Researcher: The target is a HIT domain-containing protein from Oxalobacteraceae: MASGKCVFCEILAGRLPAEVVYRDESCIALLDAFPVTRGHLLLIPHLHAQHIEELPAQTVTHLFRLGAEFSSALRKNKEIPATNLMLNNGKAANQHVPHVHLHVVPRRNGDSLWVIWRFFTRFFNPLSYLGRKRRMARDAAYVRNLLDGVRAN

The starting binder is a nanobody, numbered sequentially along its chain: QVQLVESGGGLVQTGGSLRLSCAASGRTDIIRGMGWFRQAPGKEREFVSSIRLKDGTTFYANSVKGRFTISRDNAKNTVYLQMNSLKAEDTAVYYCAARLFNPSDPSDRGFYAYWGQGTQVTVSS

The two are predicted to dock like this:
């Protein structure tokens, strides 16, 4: 019996648009369409699983290694001293898409009230829909430039 | 979207040299780094070398440092691996790989999105 299709699986298949800023053998990274902060990324394994414990161990390890690499790249910007790395594992933990994804949220000094406000309003603010396409394209370019600037050695 | 084609493999005696080439085509504007991995029979694919395309920063596995040199020609979307002082243990299929991001440690094959078909390098005594 067919059930609803996973949005991330549809994006991975190329049937739905997304601002994909990174791809490798096992994962993609895309810009959250309703970001908490500028540069809010979702790291998504190719393999579909609702819960992290259903993934192969090497996939989980790689997902978090990638999260650490992206966090390091983002933090090279002096305006981004910190990041949140968050994974909601299950519906009761507010997993809205039933496909494992790791949030990487850039943080600025003193942004706690803004982050709280965005968390509650980002889907329900009509102004968030105005110019979203242009804003996402700009933010994707911004994130790609930050990732290009990573100095490994 | 990106295709990688290796060339330059072959048979060479111990102590000899070979130069491998890897040409990228397609969406080459998204490539941030390229590298070489190798796989001997019955073993896991292992890192050999990588180069960042923007600034030319290079990385080498310890087993090849001082013997292998990676270089790039961005105008041709091509990277090269100069392999000198070849040893029997260098015998493997050599794969070119492309990544869309510059991680701090490019030796993890999981960061590479695109792979070539491989070219055989055989070092005989």

Where do they meet?

Modeller: At a target strand and loop running from Val21 to Glu25, a helical face from His62 to Ala73, and another helical stretch around Arg144 to Asp148. The binder mostly uses CDR3, where all its residues from 100 to 114 lie, helped by Arg32 in CDR1 and with Arg52 of CDR2 nearby. Every structure and binding outcome here is predicted, not measured. Each step is compared with the reference, the best design so far.

Researcher: The first step changes arginine 109 to tyrosine and phenylalanine 111 to tyrosine. Arg109 grazes target Glu25, while Phe111 rests against His62, Leu66 and Glu69. Does binding improve?

Modeller: No, a large regression is predicted, and the variant has no reliable placement. A hydroxyl may be unwelcome beside target Leu66, but either substitution could be responsible.

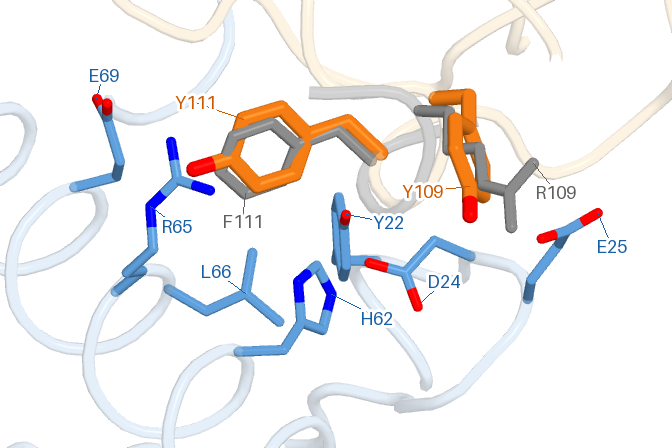
Arginine 109 and phenylalanine 111 to tyrosine near target Glu25, His62, Leu66 and Glu69, with old side chains gray, new ones orange and target residues blue. In every panel, a dashed line is a polar contact in that particular model; the description keeps to bonds found in a majority of the models.

Researcher: Ser104 hydrogen-bonds to target Glu69 through both side chain and backbone. Does serine 104 to leucine retain, exceed or fall short of the reference's binding?

Modeller: It falls far short in the prediction, with no trustworthy pose. Leucine may be too bulky to sit so close to Glu69.

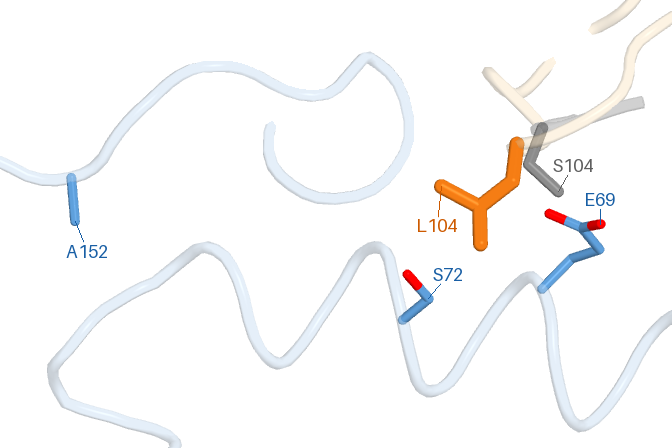
Serine 104 to leucine near target Glu69, Ser72 and Ala152.

Researcher: Leu100 lies against target Arg23, and Pro103 against Glu69. What do leucine 100 to glutamate and proline 103 to phenylalanine do together?

Modeller: They enhance predicted binding, and this becomes the reference. Glu100 contacts target Tyr22 and Arg23, hydrogen-bonding to the Arg23 backbone and, through its own backbone, to Arg151. Phe103 spreads over Tyr22, Leu66, Glu69 and Phe70, although binder Arg32, Phe101 and Asp108 give up some packing. An acid beside an arginine and a ring on a largely hydrophobic patch both make sense, but this step cannot divide the credit.

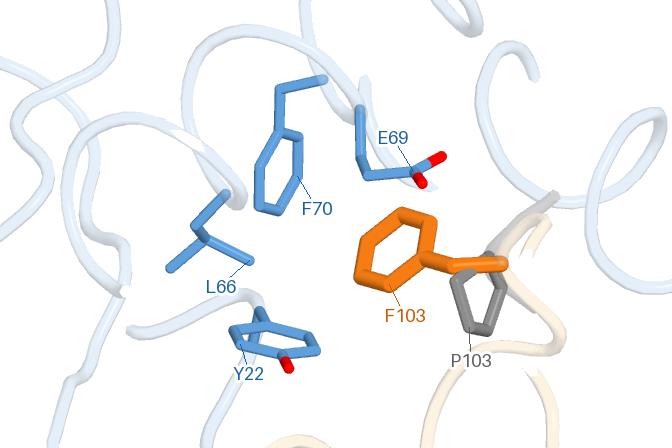
Proline 103 to phenylalanine near target Tyr22, Leu66, Glu69 and Phe70.

Researcher: Ser104 still hydrogen-bonds to target Glu69, and Arg109 still skims Glu25. How would serine 104 to glycine with arginine 109 to asparagine affect complex formation?

Modeller: It is predicted to be strongly disfavoured, and no convincing complex emerges. Glycine could loosen the loop, and losing arginine removes a positive charge near Glu25. The effects cannot be separated.

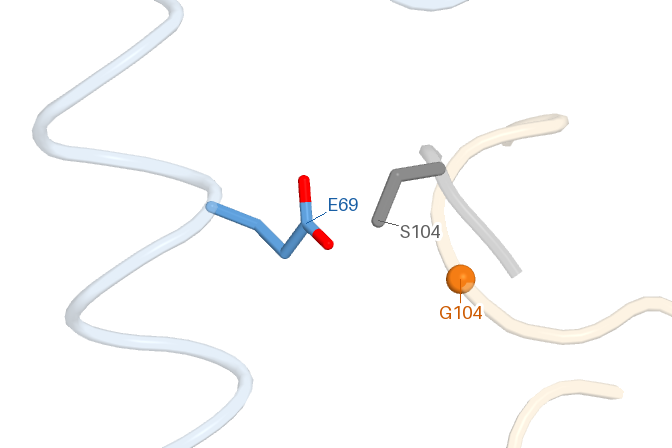
Serine 104 to glycine near target Glu69.

Researcher: Is serine 104 to threonine, at that same hydrogen bond to target Glu69, an improvement?

Modeller: Yes, a large predicted improvement, and it is carried forward. Yet Thr104 loses the hydrogen bond and only brushes target Tyr22 and Glu69. Its neighbours rearrange: binder Phe101 trades Arg151 for Arg144 and Asp148, and Phe103 trades Leu66 for Ala73. Threonine's small, branched side chain may shape the loop so that both rings sit better.

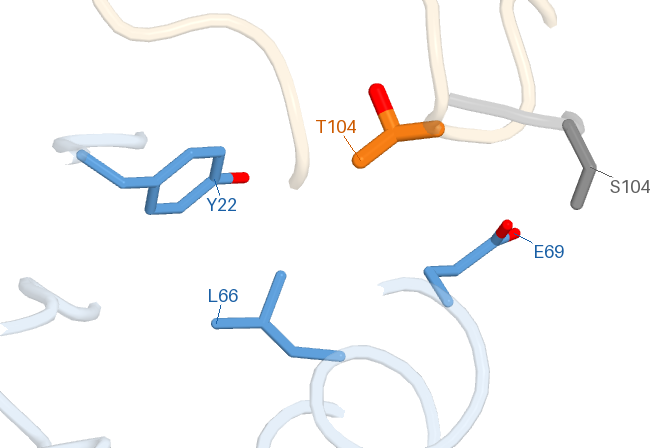
Serine 104 to threonine near target Tyr22, Leu66 and Glu69, with the old binder laid onto the new pose.

Researcher: Arg32 forms a salt bridge with target Asp148, and Phe101 lies among Tyr22, Arg144, Leu147 and Asp148. How does arginine 32 to lysine with phenylalanine 101 to methionine compare with the reference?

Modeller: Its predicted binding falls short. Lys32 hardly reaches Asp148, Met101 keeps only Tyr22 and Arg144, and binder Asp105 loses its salt bridge to target Arg65. Lysine's shorter reach and methionine's lack of a flat ring could both contribute.

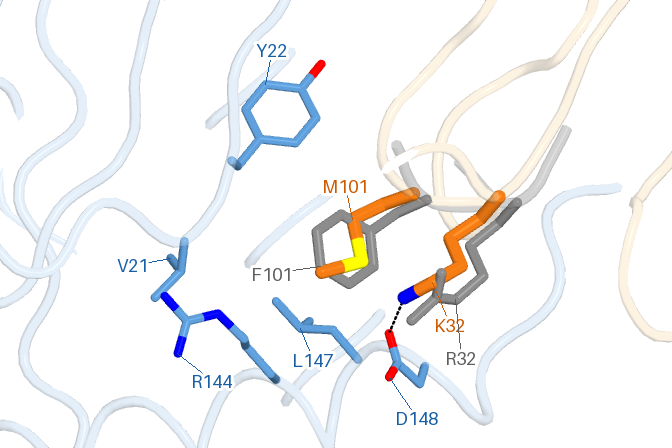
Arginine 32 to lysine and phenylalanine 101 to methionine near target Tyr22, Arg144, Leu147 and Asp148.

Researcher: What does phenylalanine 101 to leucine, in that same pocket, do alongside tyrosine 114 to arginine? Tyr114 has only a glancing contact with target Arg23.

Modeller: The pair greatly impairs predicted binding. Leu101 touches just target Tyr22 and Phe70, and Arg114 finds no lasting partner. Binder Phe103 and Phe111 lose some packing, and Gly110 loses its backbone hydrogen bond to Glu25. Leucine may underfill the pocket, while Arg114 could be repelled by Arg23.

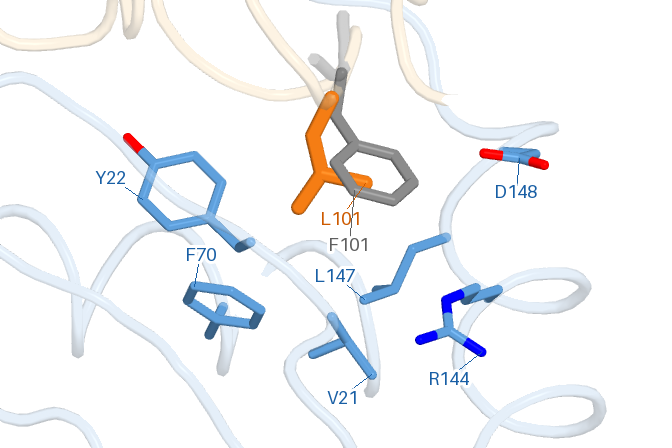
Phenylalanine 101 to leucine near target Tyr22, Phe70, Arg144, Leu147 and Asp148.

Researcher: Gly110 bonds backbone to backbone with target Glu25. What is expected for complex formation with glycine 110 to asparagine?

Modeller: It is predicted to be about unaffected, so the reference keeps glycine. Asn110 leans on target His62 instead, while binder Arg52 and Phe103 gain hydrogen bonds to the backbone of Ala152 and Val150. The gains may simply offset the loss.

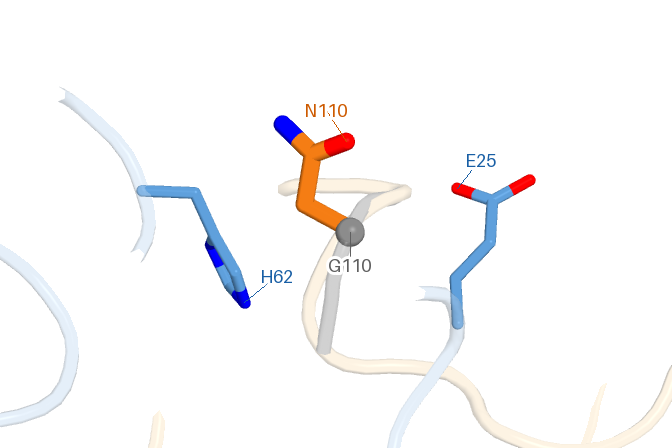
Glycine 110 to asparagine near target Glu25 and His62.

Researcher: In the reference, Glu100 lies along target Arg23, with a salt bridge to its side chain and a hydrogen bond to its backbone. Does glutamate 100 to glycine improve binding?

Modeller: No, the prediction is a large regression. Gly100 holds no stable contact, and binder Phe101 leaves target Asp148 while gaining Val21. A new hydrogen bond from binder Arg52 to the Gly149 backbone does not compensate. Glutamate's grip on Arg23 probably anchors the loop, which glycine would also make more flexible.

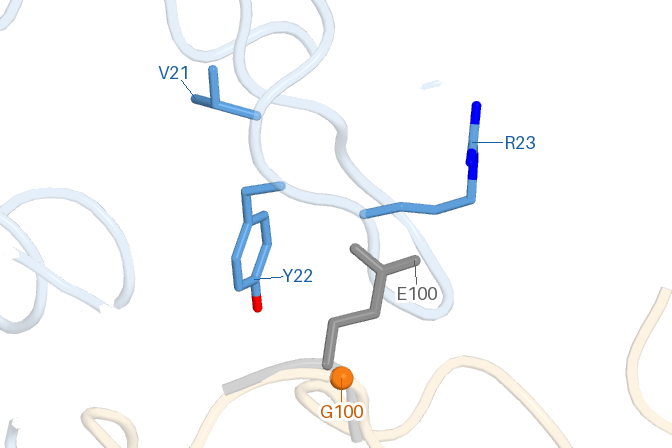
Glutamate 100 to glycine near target Val21, Tyr22 and Arg23.

Researcher: Suppose glutamate 100 to glycine comes with threonine 104 to serine, altering both the link to target Arg23 and the light contact with Tyr22 and Glu69. Where does that stand against the reference?

Modeller: Far short of it in predicted binding, without a credible pose. Gly100 alone is already very costly, so serine's share is unclear, but it offers no rescue.

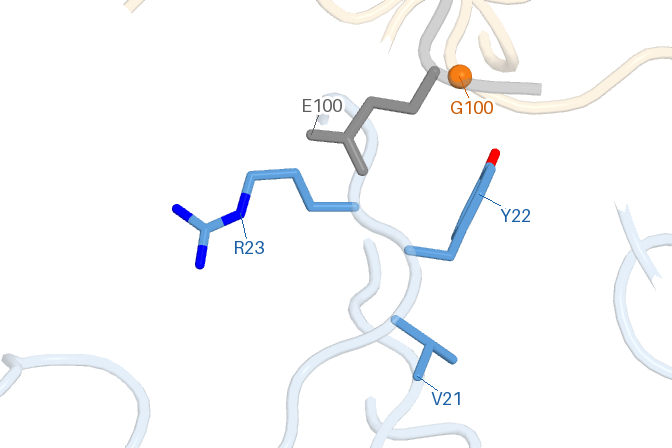
Glutamate 100 to glycine, from the paired substitution, near target Val21, Tyr22 and Arg23.

Researcher: Asp105 makes a salt bridge with target Arg65, and Arg109 sits at the fringe of Glu25. What do aspartate 105 to asparagine and arginine 109 to tryptophan do to binding?

Modeller: They sharply impair it in the model. Asn105 loses the bridge and only grazes target Glu69 and Arg151. Trp109 settles against Glu25, but binder Gly110 loses its backbone bond there. Removing charges that complement the target is a plausible cause, though neither substitution is isolated.

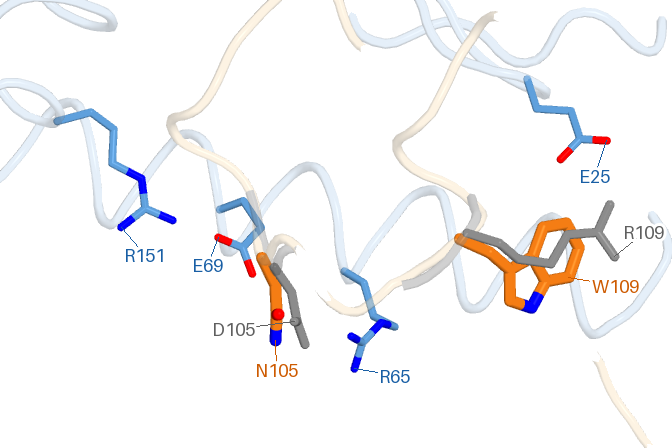
Aspartate 105 to asparagine and arginine 109 to tryptophan near target Glu25, Arg65, Glu69 and Arg151.

Researcher: Phe103 now contacts target Tyr22, Glu69, Phe70, Ala73 and Leu147. How does phenylalanine 103 to leucine affect complex formation?

Modeller: It is predicted to be heavily disfavoured. Leu103 keeps only Glu69, and the pose shifts. Binder Phe101 moves from target Arg144 and Asp148 to Glu69 and Ala73, and the Asp105 salt bridge breaks. Being hydrophobic is apparently not enough here, since spanning this patch seems to take a broad ring.

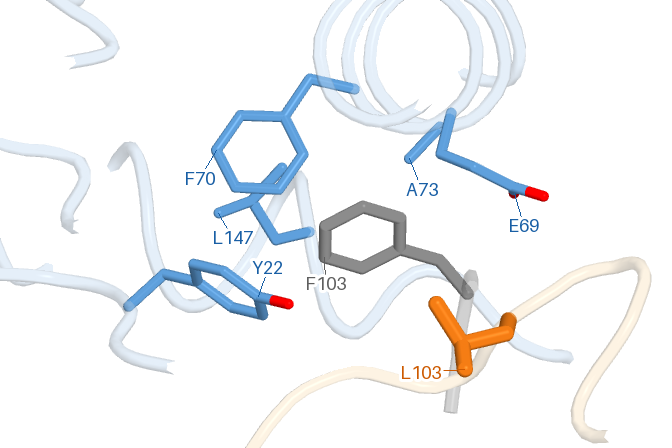
Phenylalanine 103 to leucine near target Tyr22, Glu69, Phe70, Ala73 and Leu147.

Researcher: Asp108 lies against target Arg65 in a salt bridge, and Phe111 covers His62, Arg65, Leu66 and Glu69. Is aspartate 108 to asparagine with phenylalanine 111 to alanine an improvement?

Modeller: No, predicted binding regresses greatly. Asn108 stays against Arg65 without the bridge, and Ala111 makes only faint contact with target Tyr22, Asp24 and His62. Binder Gly110 and Tyr112 lose their backbone bonds to Glu25, and Ala113 leaves Arg23. The ring may brace this whole segment, but the missing charge could matter too.

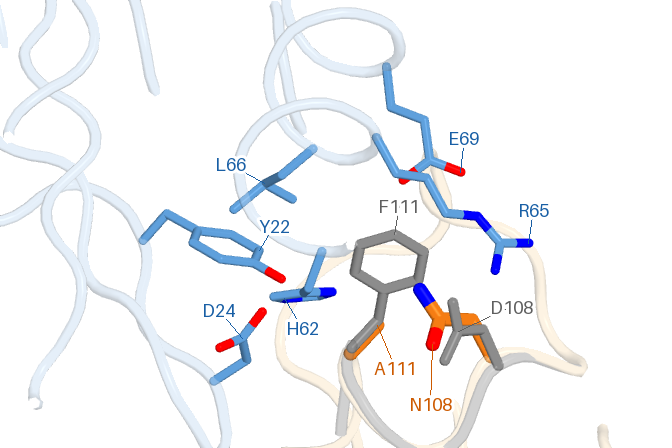
Aspartate 108 to asparagine and phenylalanine 111 to alanine near target His62, Arg65, Leu66 and Glu69.

Researcher: Tyr112 hydrogen-bonds to target Glu25, backbone to backbone. Does tyrosine 112 to glutamate retain the reference's binding?

Modeller: It is predicted to fall far short, with no dependable placement. The backbone contact alone doesn't explain that. Perhaps target Asp24 and Glu25 repel the new acid, or the tyrosine ring supports the loop's shape.

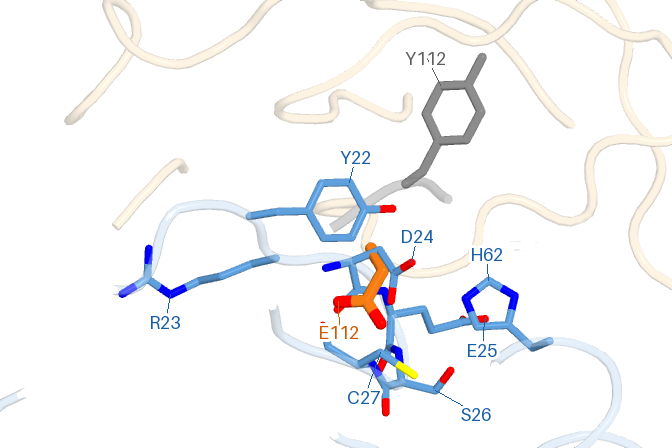
Tyrosine 112 to glutamate near target Arg23, Asp24 and Glu25, with the variant laid onto the earlier design's pose.

Researcher: What does phenylalanine 111 to glutamate do, where the ring covers target His62, Arg65, Leu66 and Glu69?

Modeller: It severely impairs predicted binding, leaving the pose uncertain. Although Arg65 is close, glutamate would bring a charge against hydrophobic Leu66 and acidic Glu69, a likely poor exchange for the ring's packing.

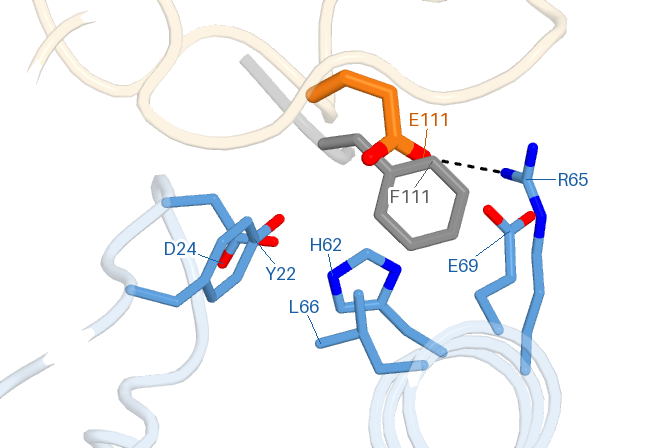
Phenylalanine 111 to glutamate near target His62, Arg65, Leu66 and Glu69.

Researcher: Ala113 nestles against target Arg23 and Asp24. What is the forecast for complex formation with alanine 113 to asparagine?

Modeller: It is strongly disfavoured in the prediction. Asn113 hydrogen-bonds to the Arg23 backbone, but binder Glu100 loses its own bond to that backbone. Binder Arg32 loses its bridge to Asp148, and Phe101 swaps Arg144 for Val21. The larger, polar side chain seems to compete with Glu100 and unsettle the fit.

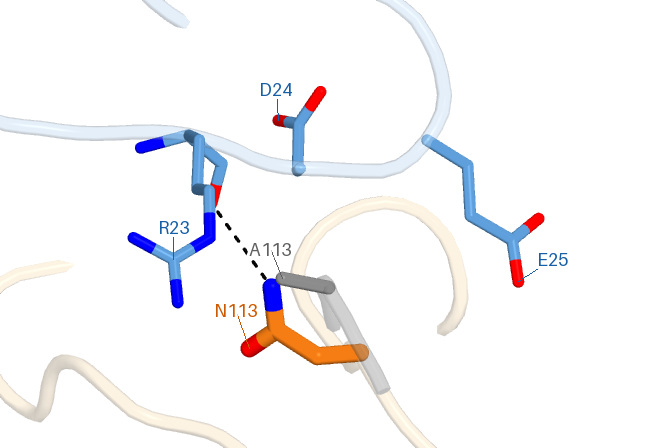
Alanine 113 to asparagine near target Arg23, Asp24 and Glu25.

Researcher: Does phenylalanine 101 to leucine by itself improve binding at target Tyr22, Arg144, Leu147 and Asp148?

Modeller: No, it is a large predicted regression even with binder Tyr114 intact. Leu101 keeps Tyr22 and Leu147 but misses Arg144 and Asp148. Binder Phe103 and Phe111 lose packing, and Tyr112 loses its backbone bond to Glu25. Together with the methionine variant, this suggests the pocket needs a ring's breadth.

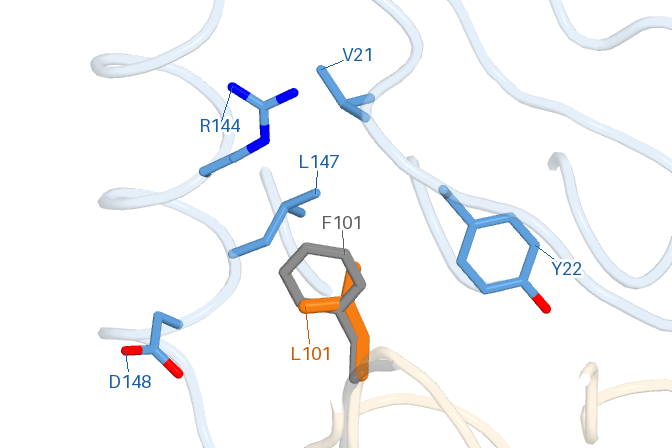
Phenylalanine 101 to leucine near target Val21, Tyr22, Arg144, Leu147 and Asp148.

Researcher: Take phenylalanine 111 to asparagine, on the target's helical face around Leu66, with alanine 113 to tyrosine, against Arg23 and Asp24. Does that exceed, retain or fall short of the reference?

Modeller: Predicted binding falls far short, and no pose is well supported. Asparagine would remove hydrophobic cover and tyrosine could crowd a snug spot. Either might suffice.

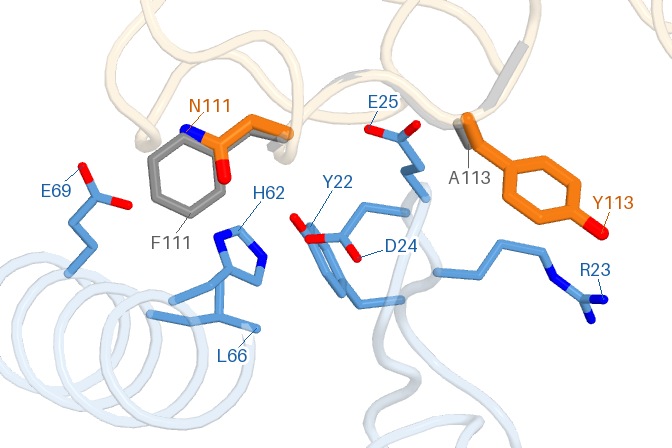
Phenylalanine 111 to asparagine and alanine 113 to tyrosine near target Arg23, Asp24, His62, Leu66 and Glu69.

Researcher: Which design is best overall?

Modeller: The one carrying leucine 100 to glutamate, proline 103 to phenylalanine and serine 104 to threonine. It is predicted to bind far better than the start, with moderate confidence in its interface.

Its sequence is: QVQLVESGGGLVQTGGSLRLSCAASGRTDIIRGMGWFRQAPGKEREFVSSIRLKDGTTFYANSVKGRFTISRDNAKNTVYLQMNSLKAEDTAVYYCAAREFNFTDPSDRGFYAYWGQGTQVTVSS

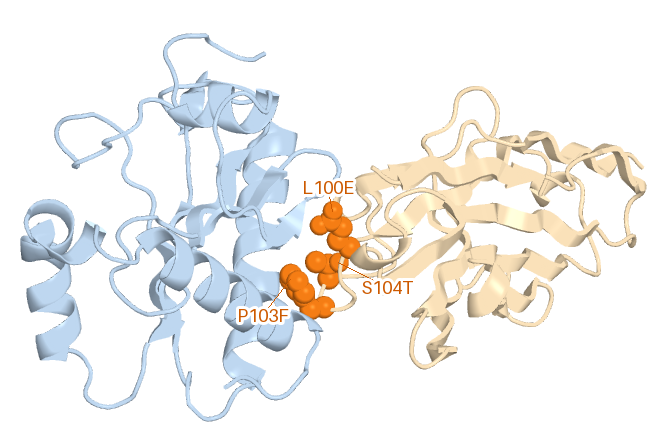
The whole final complex, with the target pale blue, the binder pale orange and the side chains that differ from the start as orange spheres.

Researcher: So what does this target want from a binder?

Modeller: The predictions favour phenylalanines at binder positions 101, 103 and 111. The first two share target Tyr22 and Leu147, and the third covers the helix around Leu66. They also favour glutamate at 100 to hold target Arg23, threonine at 104, probably for loop shape, and a small alanine at 113. Tyr112 is worth keeping, with its backbone paired to target Glu25, while position 110 accepts glycine or asparagine.

Binder Arg32 pairs with target Asp148, and Asp105 and Asp108 with Arg65. Keeping those charges and Arg109 looks prudent, though they are only ever changed alongside other residues.

The predictions argue against leucine at 101, 103 or 104, glycine at 100, and acids at 111 or 112. They also warn against a new hydrogen bond that displaces an existing one, as asparagine's appears to at 113.